Researcher: A methionine sits amid the helices that form this site on ferredoxin from Turicibacter. How does our nanobody meet it?
Target: MSTRYQECVDECLACMKACNFCFNACLIDDHMEPFAHCIHLTKDCADICSFVAKALSSQTNFKNQLCQVCAEICRVCSVECMKHAHTYQHCLRCAQACESCAIACDKVLEVY
Starting nanobody: EVQLVESGGGLVQAGGSLRLSCVASGINLKLRAIAWYRQPPGNERDWVATILSSLISYADSVKGRFTVSRDNAKNTLYLQMNSLEPEDTATYYCWDVKNDIWGQGTLVTVSS

Modelled complex:
Amino acid sequence: MSTRYQECVDECLACMKACNFCFNACLIDDHMEPFAHCIHLTKDCADICSFVAKALSSQTNFKNQLCQVCAEICRVCSVECMKHAHTYQHCLRCAQACESCAIACDKVLEVY
Amino acid sequence: EVQLVESGGGLVQAGGSLRLSCVASGINLKLRAIAWYRQPPGNERDWVATILSSLISYADSVKGRFTVSRDNAKNTLYLQMNSLEPEDTATYYCWDVKNDIWGQGTLVTVSS
């Protein structure tokens, strides 16, 4: 079995966890308004990463389509989180996890 | 071993243009999230722009005036700065988010 599929599952799970943590941290902040896009994108990213991890683990016939969408959502989420990453550790960790997950998805697609 | 070296800073009149370079070693910029930040004298670092793959995002204060590009063959990131204003005076840094590595910065001074 190719280890890149297992790596992608692991990175998706790590990304889901980082995105959920970032989502909640942004919501507790008294100044949520600057985080509005970050909140929305981290939720979307966590959801797609969770689904892709489950689908790849069960050997989906749709790995190319799912990894393509997951990588794109992860890149958009990563770039949004980077706007706050210098100041907020949860944004930095989320941005890093999303970037790593996008790379792992690209490896499954063989386009990296 | 990862290094980022910014260059191209200098003194320029308001309304002028300047192009900054960020040369990377130890990483492949094509695949990495790299951000431009700036630190005005006596102030905190502010996000300027981020590039990840083909996705580029800009701070509102620089949209339409600054352009990010990448030369993959030279492993170099560029920041083209047009219509410069005195408020753009800062030390400009590039940042490898994954490895948390900053360049040493290049000073841009915009005189009235």

Modeller: Numbering each chain sequentially, that is target M82, touched by binder A33 in CDR1, T50 in CDR2 and V97 in CDR3. These structures and outcomes all come from prediction, not laboratory measurement.

Researcher: What do the binder substitutions T50W+S53A do?

Modeller: They are predicted to diminish binding sharply. T50 lies against target V79 and M82, while S53 grazes target R75. The mutant has no reliable pose, so crowding by tryptophan is only a guess.

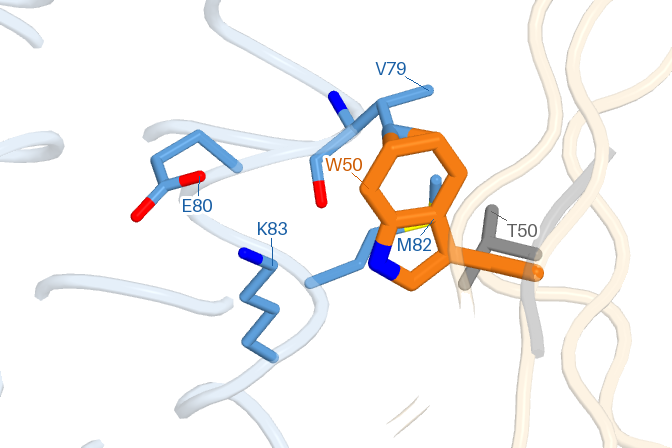
T50W near target V79, M82 and K83, with the old side chain gray, the new orange and target residues blue. Each close-up shows one of several predicted models, with close polar atoms joined by dashes; the description keeps to bonds found in a majority of the models.

Researcher: And L31K+T50I?

Modeller: The modelled interface improves, making this the best design so far. I50 keeps target V79 and M82 and adds K83, plausibly because a nonpolar branch suits that patch. K31, in CDR1, only brushes target E99, much as leucine does.

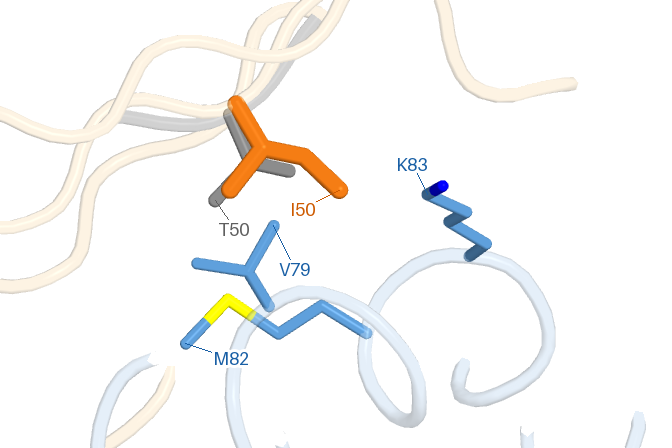
T50I with target V79, M82 and K83.

Researcher: What about R32K+L55D on that design?

Modeller: Expect it to hurt badly. Lysine lacks arginine's salt bridge to target E99. In CDR2, L55 covers target R75, V76 and V79, whereas aspartate finds no lasting contact. Exposed valines probably make poor neighbours for a charge.

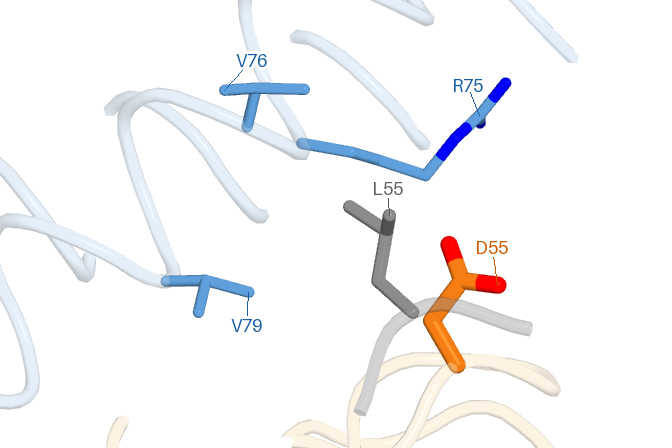
L55D with target R75, V76 and V79.

Researcher: How does L52V+D100E fare?

Modeller: It is predicted to boost binding, and both substitutions carry forward. V52 keeps target R75 and V79, trading E99 for S78. In CDR3, the longer E100 turns glancing contacts into packing against target L92 and a hydrogen bond to Q96, and forms a salt bridge with R93. Binder K31 also pairs with target D106, despite nearing the positive R75.

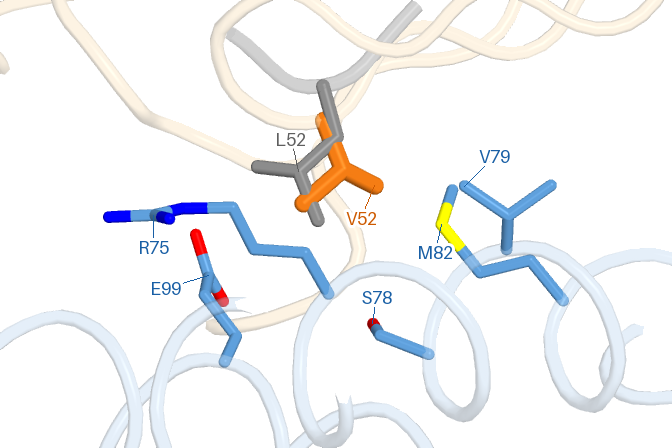
L52V with target R75, S78, V79 and E99.

Researcher: What happens with W95I+V97H in CDR3?

Modeller: The modelled interface deteriorates. W95 spans target A85 and L92, which the smaller isoleucine seems unable to reach. H97 retains valine's contacts and adds target L92, but binder K31 loses its salt bridge.

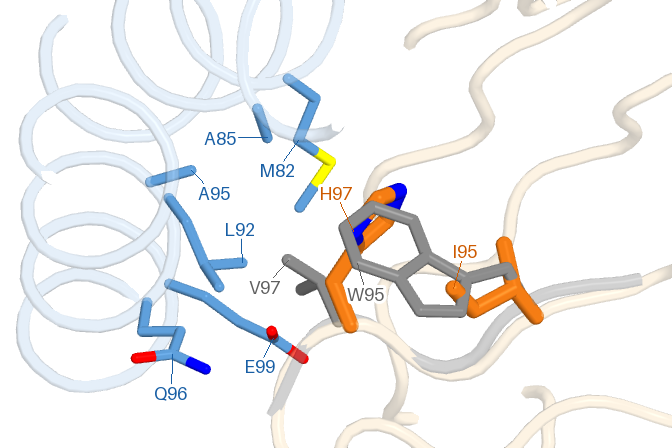
W95I+V97H with target M82, A85, L92 and Q96.

Researcher: And S53T+E100Q?

Modeller: Predicted binding falls steeply. T53 adds just a light touch on target I103. Q100 still meets target L92 but loses R93 and Q96, suggesting that the negative charge matters. Binder K31 also parts from target D106.

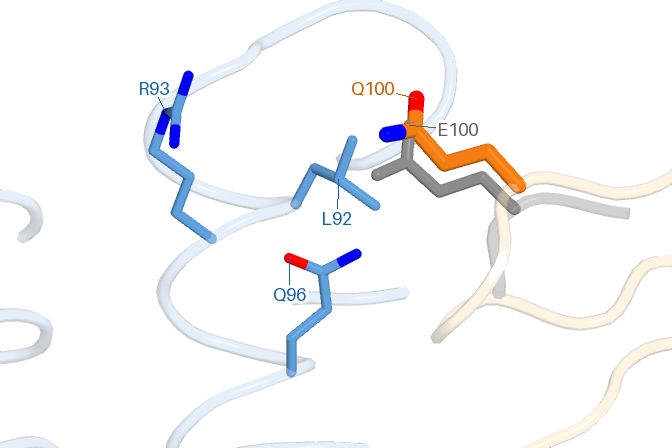
E100Q with target L92, R93 and Q96.

Researcher: What does I50V+S57T give?

Modeller: A large deterioration in the modelled interface. The shorter V50 loses target K83, while T57 in CDR2 settles against target V79, which serine only skims. Such small shifts hardly explain the drop.

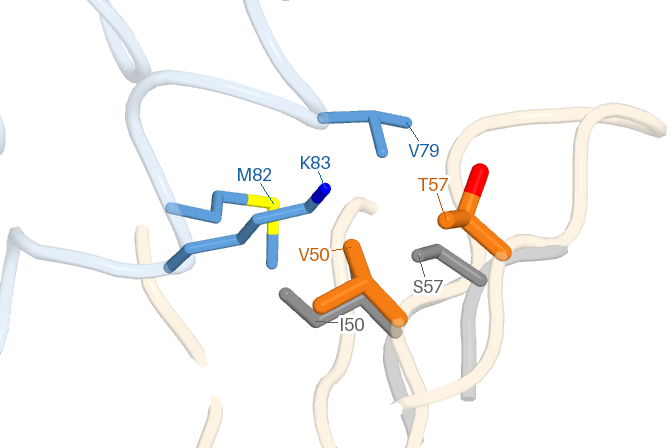
I50V+S57T with target V79, M82 and K83.

Researcher: How about S53M+V97A?

Modeller: That is expected to hurt. M53 gains packing against target R75, A102 and I103, and A97 keeps target M82 and the backbone hydrogen bond to Q96. However, binder K31 loses target D106 and its hydrogen bond to the V111 backbone, perhaps outweighing the gain.

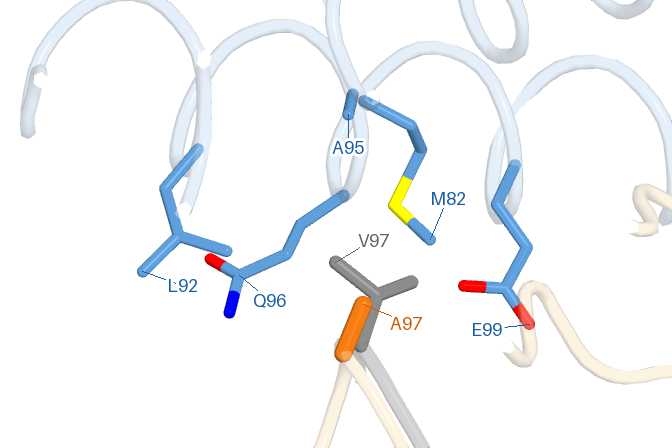
V97A with target M82 and Q96.

Researcher: And S53G+K98Q?

Modeller: This pair is expected to help and becomes the best design so far. G53 grazes target R75 just as serine does. In CDR3, K98 only skims the target, whereas Q98 rests against Q96 and hydrogen-bonds to its backbone, E99 and S100. An amide that both donates and accepts likely suits this polar patch, though neither substitution is tested alone.

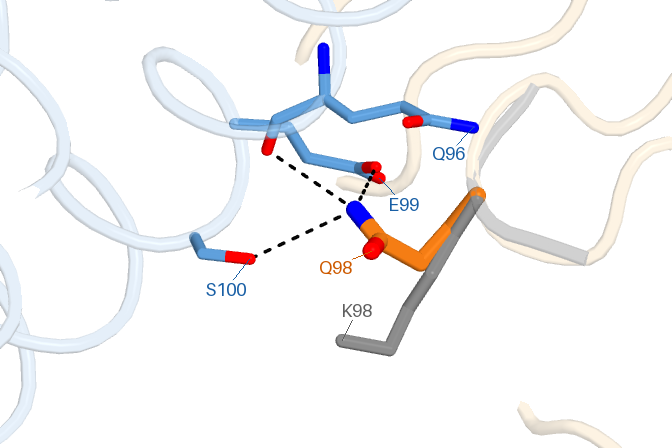
K98Q with target Q96, E99 and S100.

Researcher: Building on that, what about A33L+V52I?

Modeller: Predicted binding is about level, so neither is kept. L33 adds target A95 to alanine's M82 and E99 contacts. I52 gives up target S78 and V79 for E99, so gains and losses may cancel.

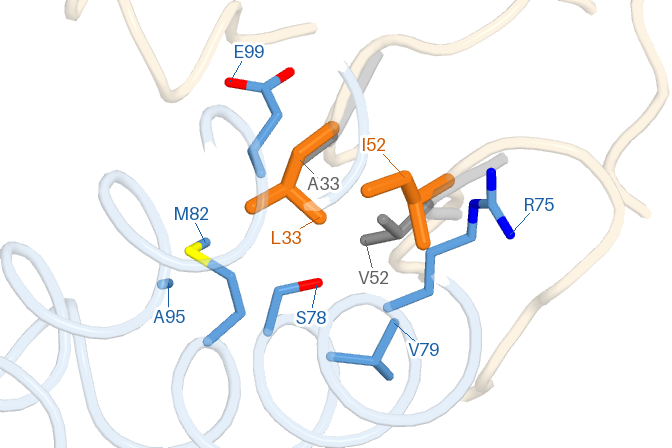
A33L+V52I with target S78, V79, A95 and E99.

Researcher: What of K31A+A33G?

Modeller: The modelled interface deteriorates severely, and the nanobody docks differently. K31's links to target D106, V111 and Y112 vanish, as does A33's hold on M82 and E99. The replacements merely brush target Q96 and L92, suggesting that these CDR1 side chains help set the pose.

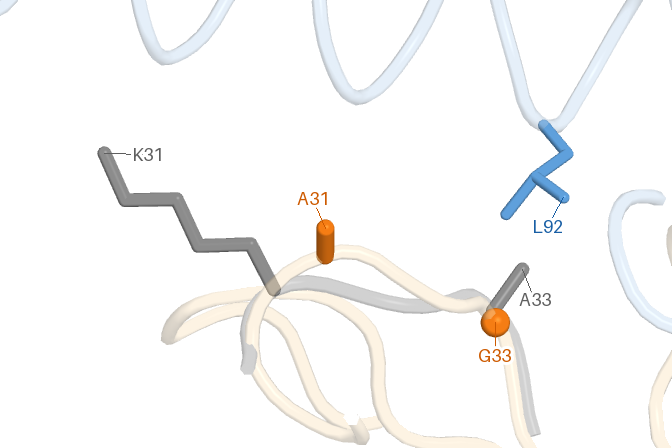
K31A+A33G near target L92, with the old binder laid onto the new pose.

Researcher: And R32Y+V52N?

Modeller: It is expected to hurt greatly, and the pose changes. Y32 loses arginine's faint contact with target E99. N52 leaves target R75, S78 and V79 for M82, L92 and Q96. A polar amide may fit valine's old niche poorly.

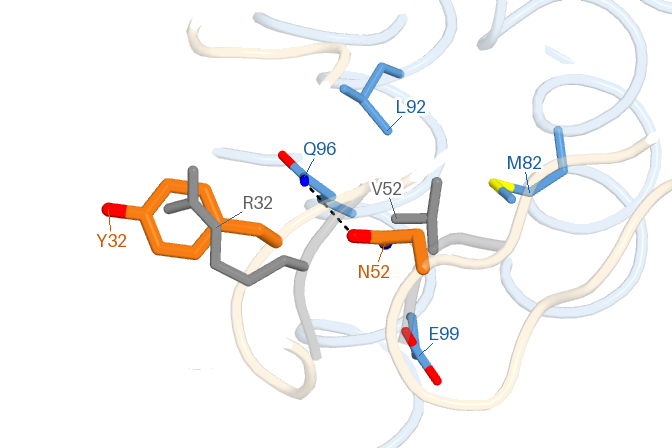
R32Y+V52N with target M82, L92, Q96 and E99, the old binder laid onto the new pose.

Researcher: Where does K30P+A33H land?

Modeller: It is predicted to diminish binding. H33 keeps alanine's contacts and adds a hydrogen bond to target S78, but P30 loses lysine's light touch on target Y112. Binder K31 lets go of target D106 and V111, possibly because proline reshapes CDR1.

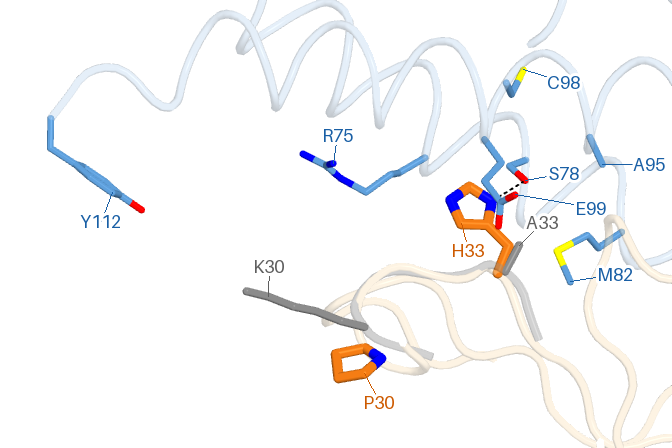
K30P+A33H with target S78, M82, E99 and Y112.

Researcher: What about A33L+I50T?

Modeller: The modelled interface holds roughly steady, and the best design so far stands. T50 retains only target M82, losing V79 and K83. L33 adds target S78 and A95, which may compensate.

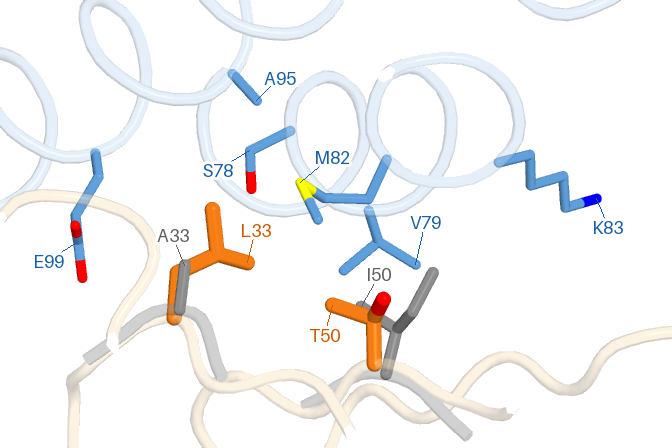
A33L+I50T with target S78, V79, M82, K83 and A95.

Researcher: And L55F+E100S?

Modeller: The modelled interface deteriorates. F55 keeps target R75 and V76 but exchanges V79 for E72. Short, neutral S100 in the binder loses all of glutamate's contacts, including the salt bridge to target R93, so either substitution could contribute.

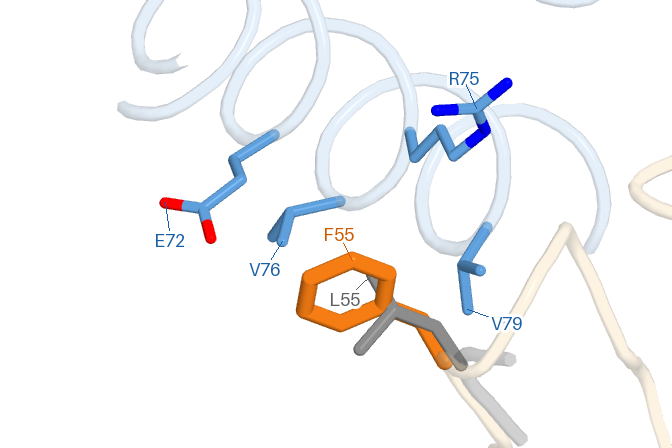
L55F with target E72, R75, V76 and V79.

Researcher: How does A33L+I50M do?

Modeller: It is predicted to diminish binding greatly. M50 loses target K83, L33 shifts its packing from target E99 to S78, and binder V52 leaves target S78 and V79. Since A33L is tolerated in other pairings, the unbranched methionine is the likelier cause.

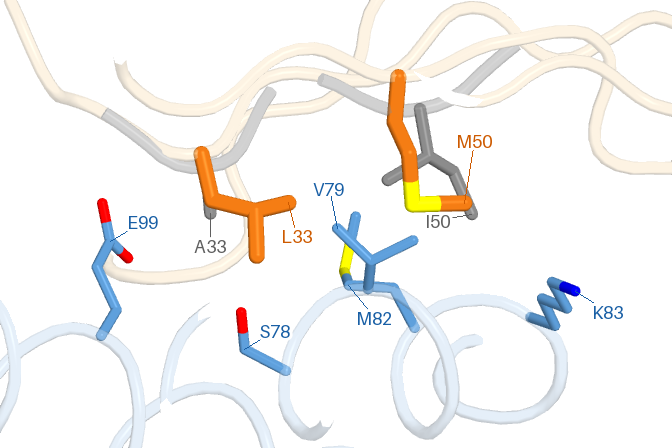
A33L+I50M with target S78, V79, M82 and K83.

Researcher: What about I50S+G53V?

Modeller: Expect that to hurt considerably. V53 presses more closely against target R75 than glycine does, but S50 keeps only target M82. Serine probably leaves the V79 and K83 patch underfilled.

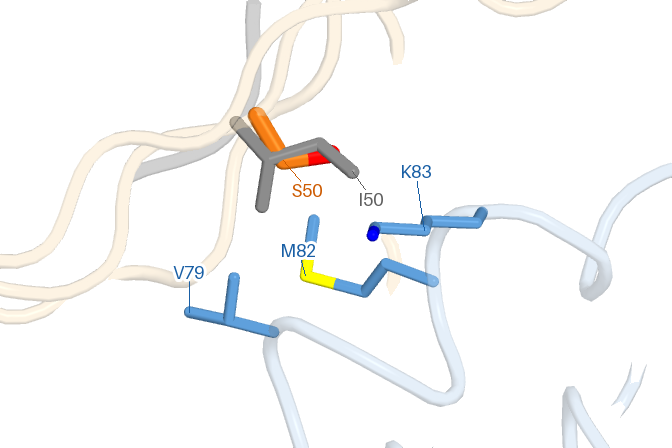
I50S with target V79, M82 and K83.

Researcher: And K31I+I50S?

Modeller: Predicted binding drops heavily. S50 again touches only target M82. I31 cannot form a salt bridge with target D106 and also loses V111 and Y112, merely skimming E99 and I103.

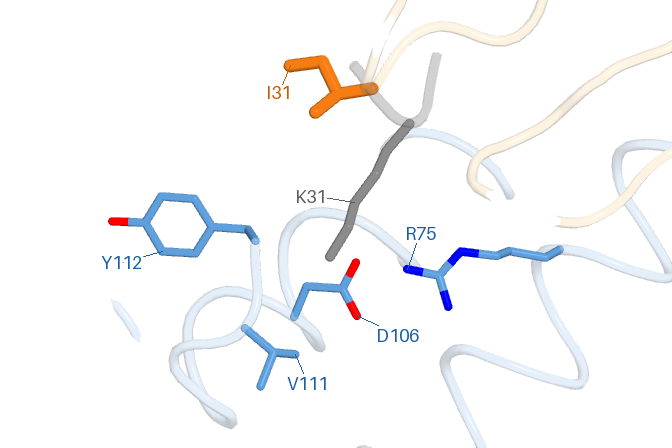
K31I with target R75, D106, V111 and Y112.

Researcher: What does R32W+V97P do?

Modeller: The modelled interface deteriorates dramatically. W32 grazes target E99 as arginine does, and P97 preserves valine's contacts with target M82 and Q96. Binder K31 loses target D106 and V111, but the local contacts do not explain why.

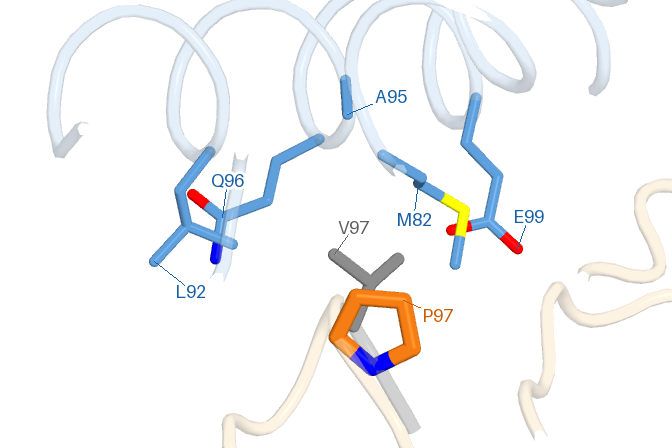
V97P with target M82 and Q96.

Researcher: Which design comes out best?

Modeller: The one carrying L31K+T50I+L52V+S53G+K98Q+D100E, with a confidently modelled interface and far better predicted binding than the start.
Final nanobody: EVQLVESGGGLVQAGGSLRLSCVASGINLKKRAIAWYRQPPGNERDWVAIIVGSLISYADSVKGRFTVSRDNAKNTLYLQMNSLEPEDTATYYCWDVQNEIWGQGTLVTVSS

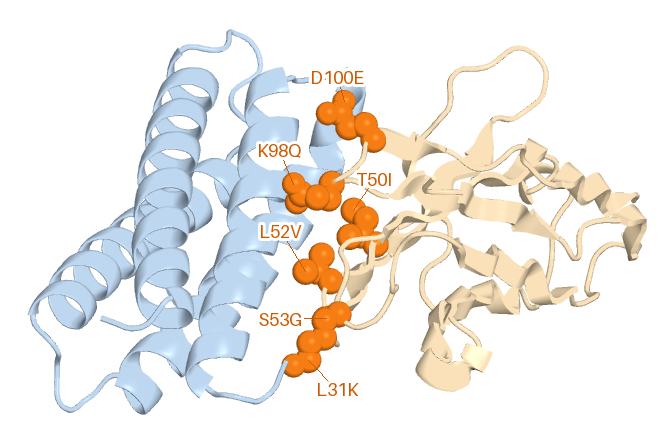
The final complex, target pale blue and binder pale orange, with side chains that differ from the start as orange spheres.

Researcher: So what does this target want from a binder?

Modeller: The predictions favor a nonpolar centre with matched polar edges. Binder A33, I50, V52, L55 and V97 cover the surface around target V79 and M82. W95 reaches target A85 and L92, while framework Y37 and W102 meet target H86, and W47 meets K83. At the edges, they favor binder lysine at 31 for target D106, glutamine at 98 for Q96, E99 and S100, and glutamate at 100 for R93.

Binder position 33 tolerates leucine in some pairings, but 50 is selective: isoleucine features in the best design, threonine keeps pace only alongside L33, and mutants with tryptophan, methionine, valine or serine fare badly. Substitutions always come in pairs, so individual blame is uncertain, but the predictions argue against asparagine at 52, aspartate at 55, replacing R32 or W95, and removing the charges at 31 and 100.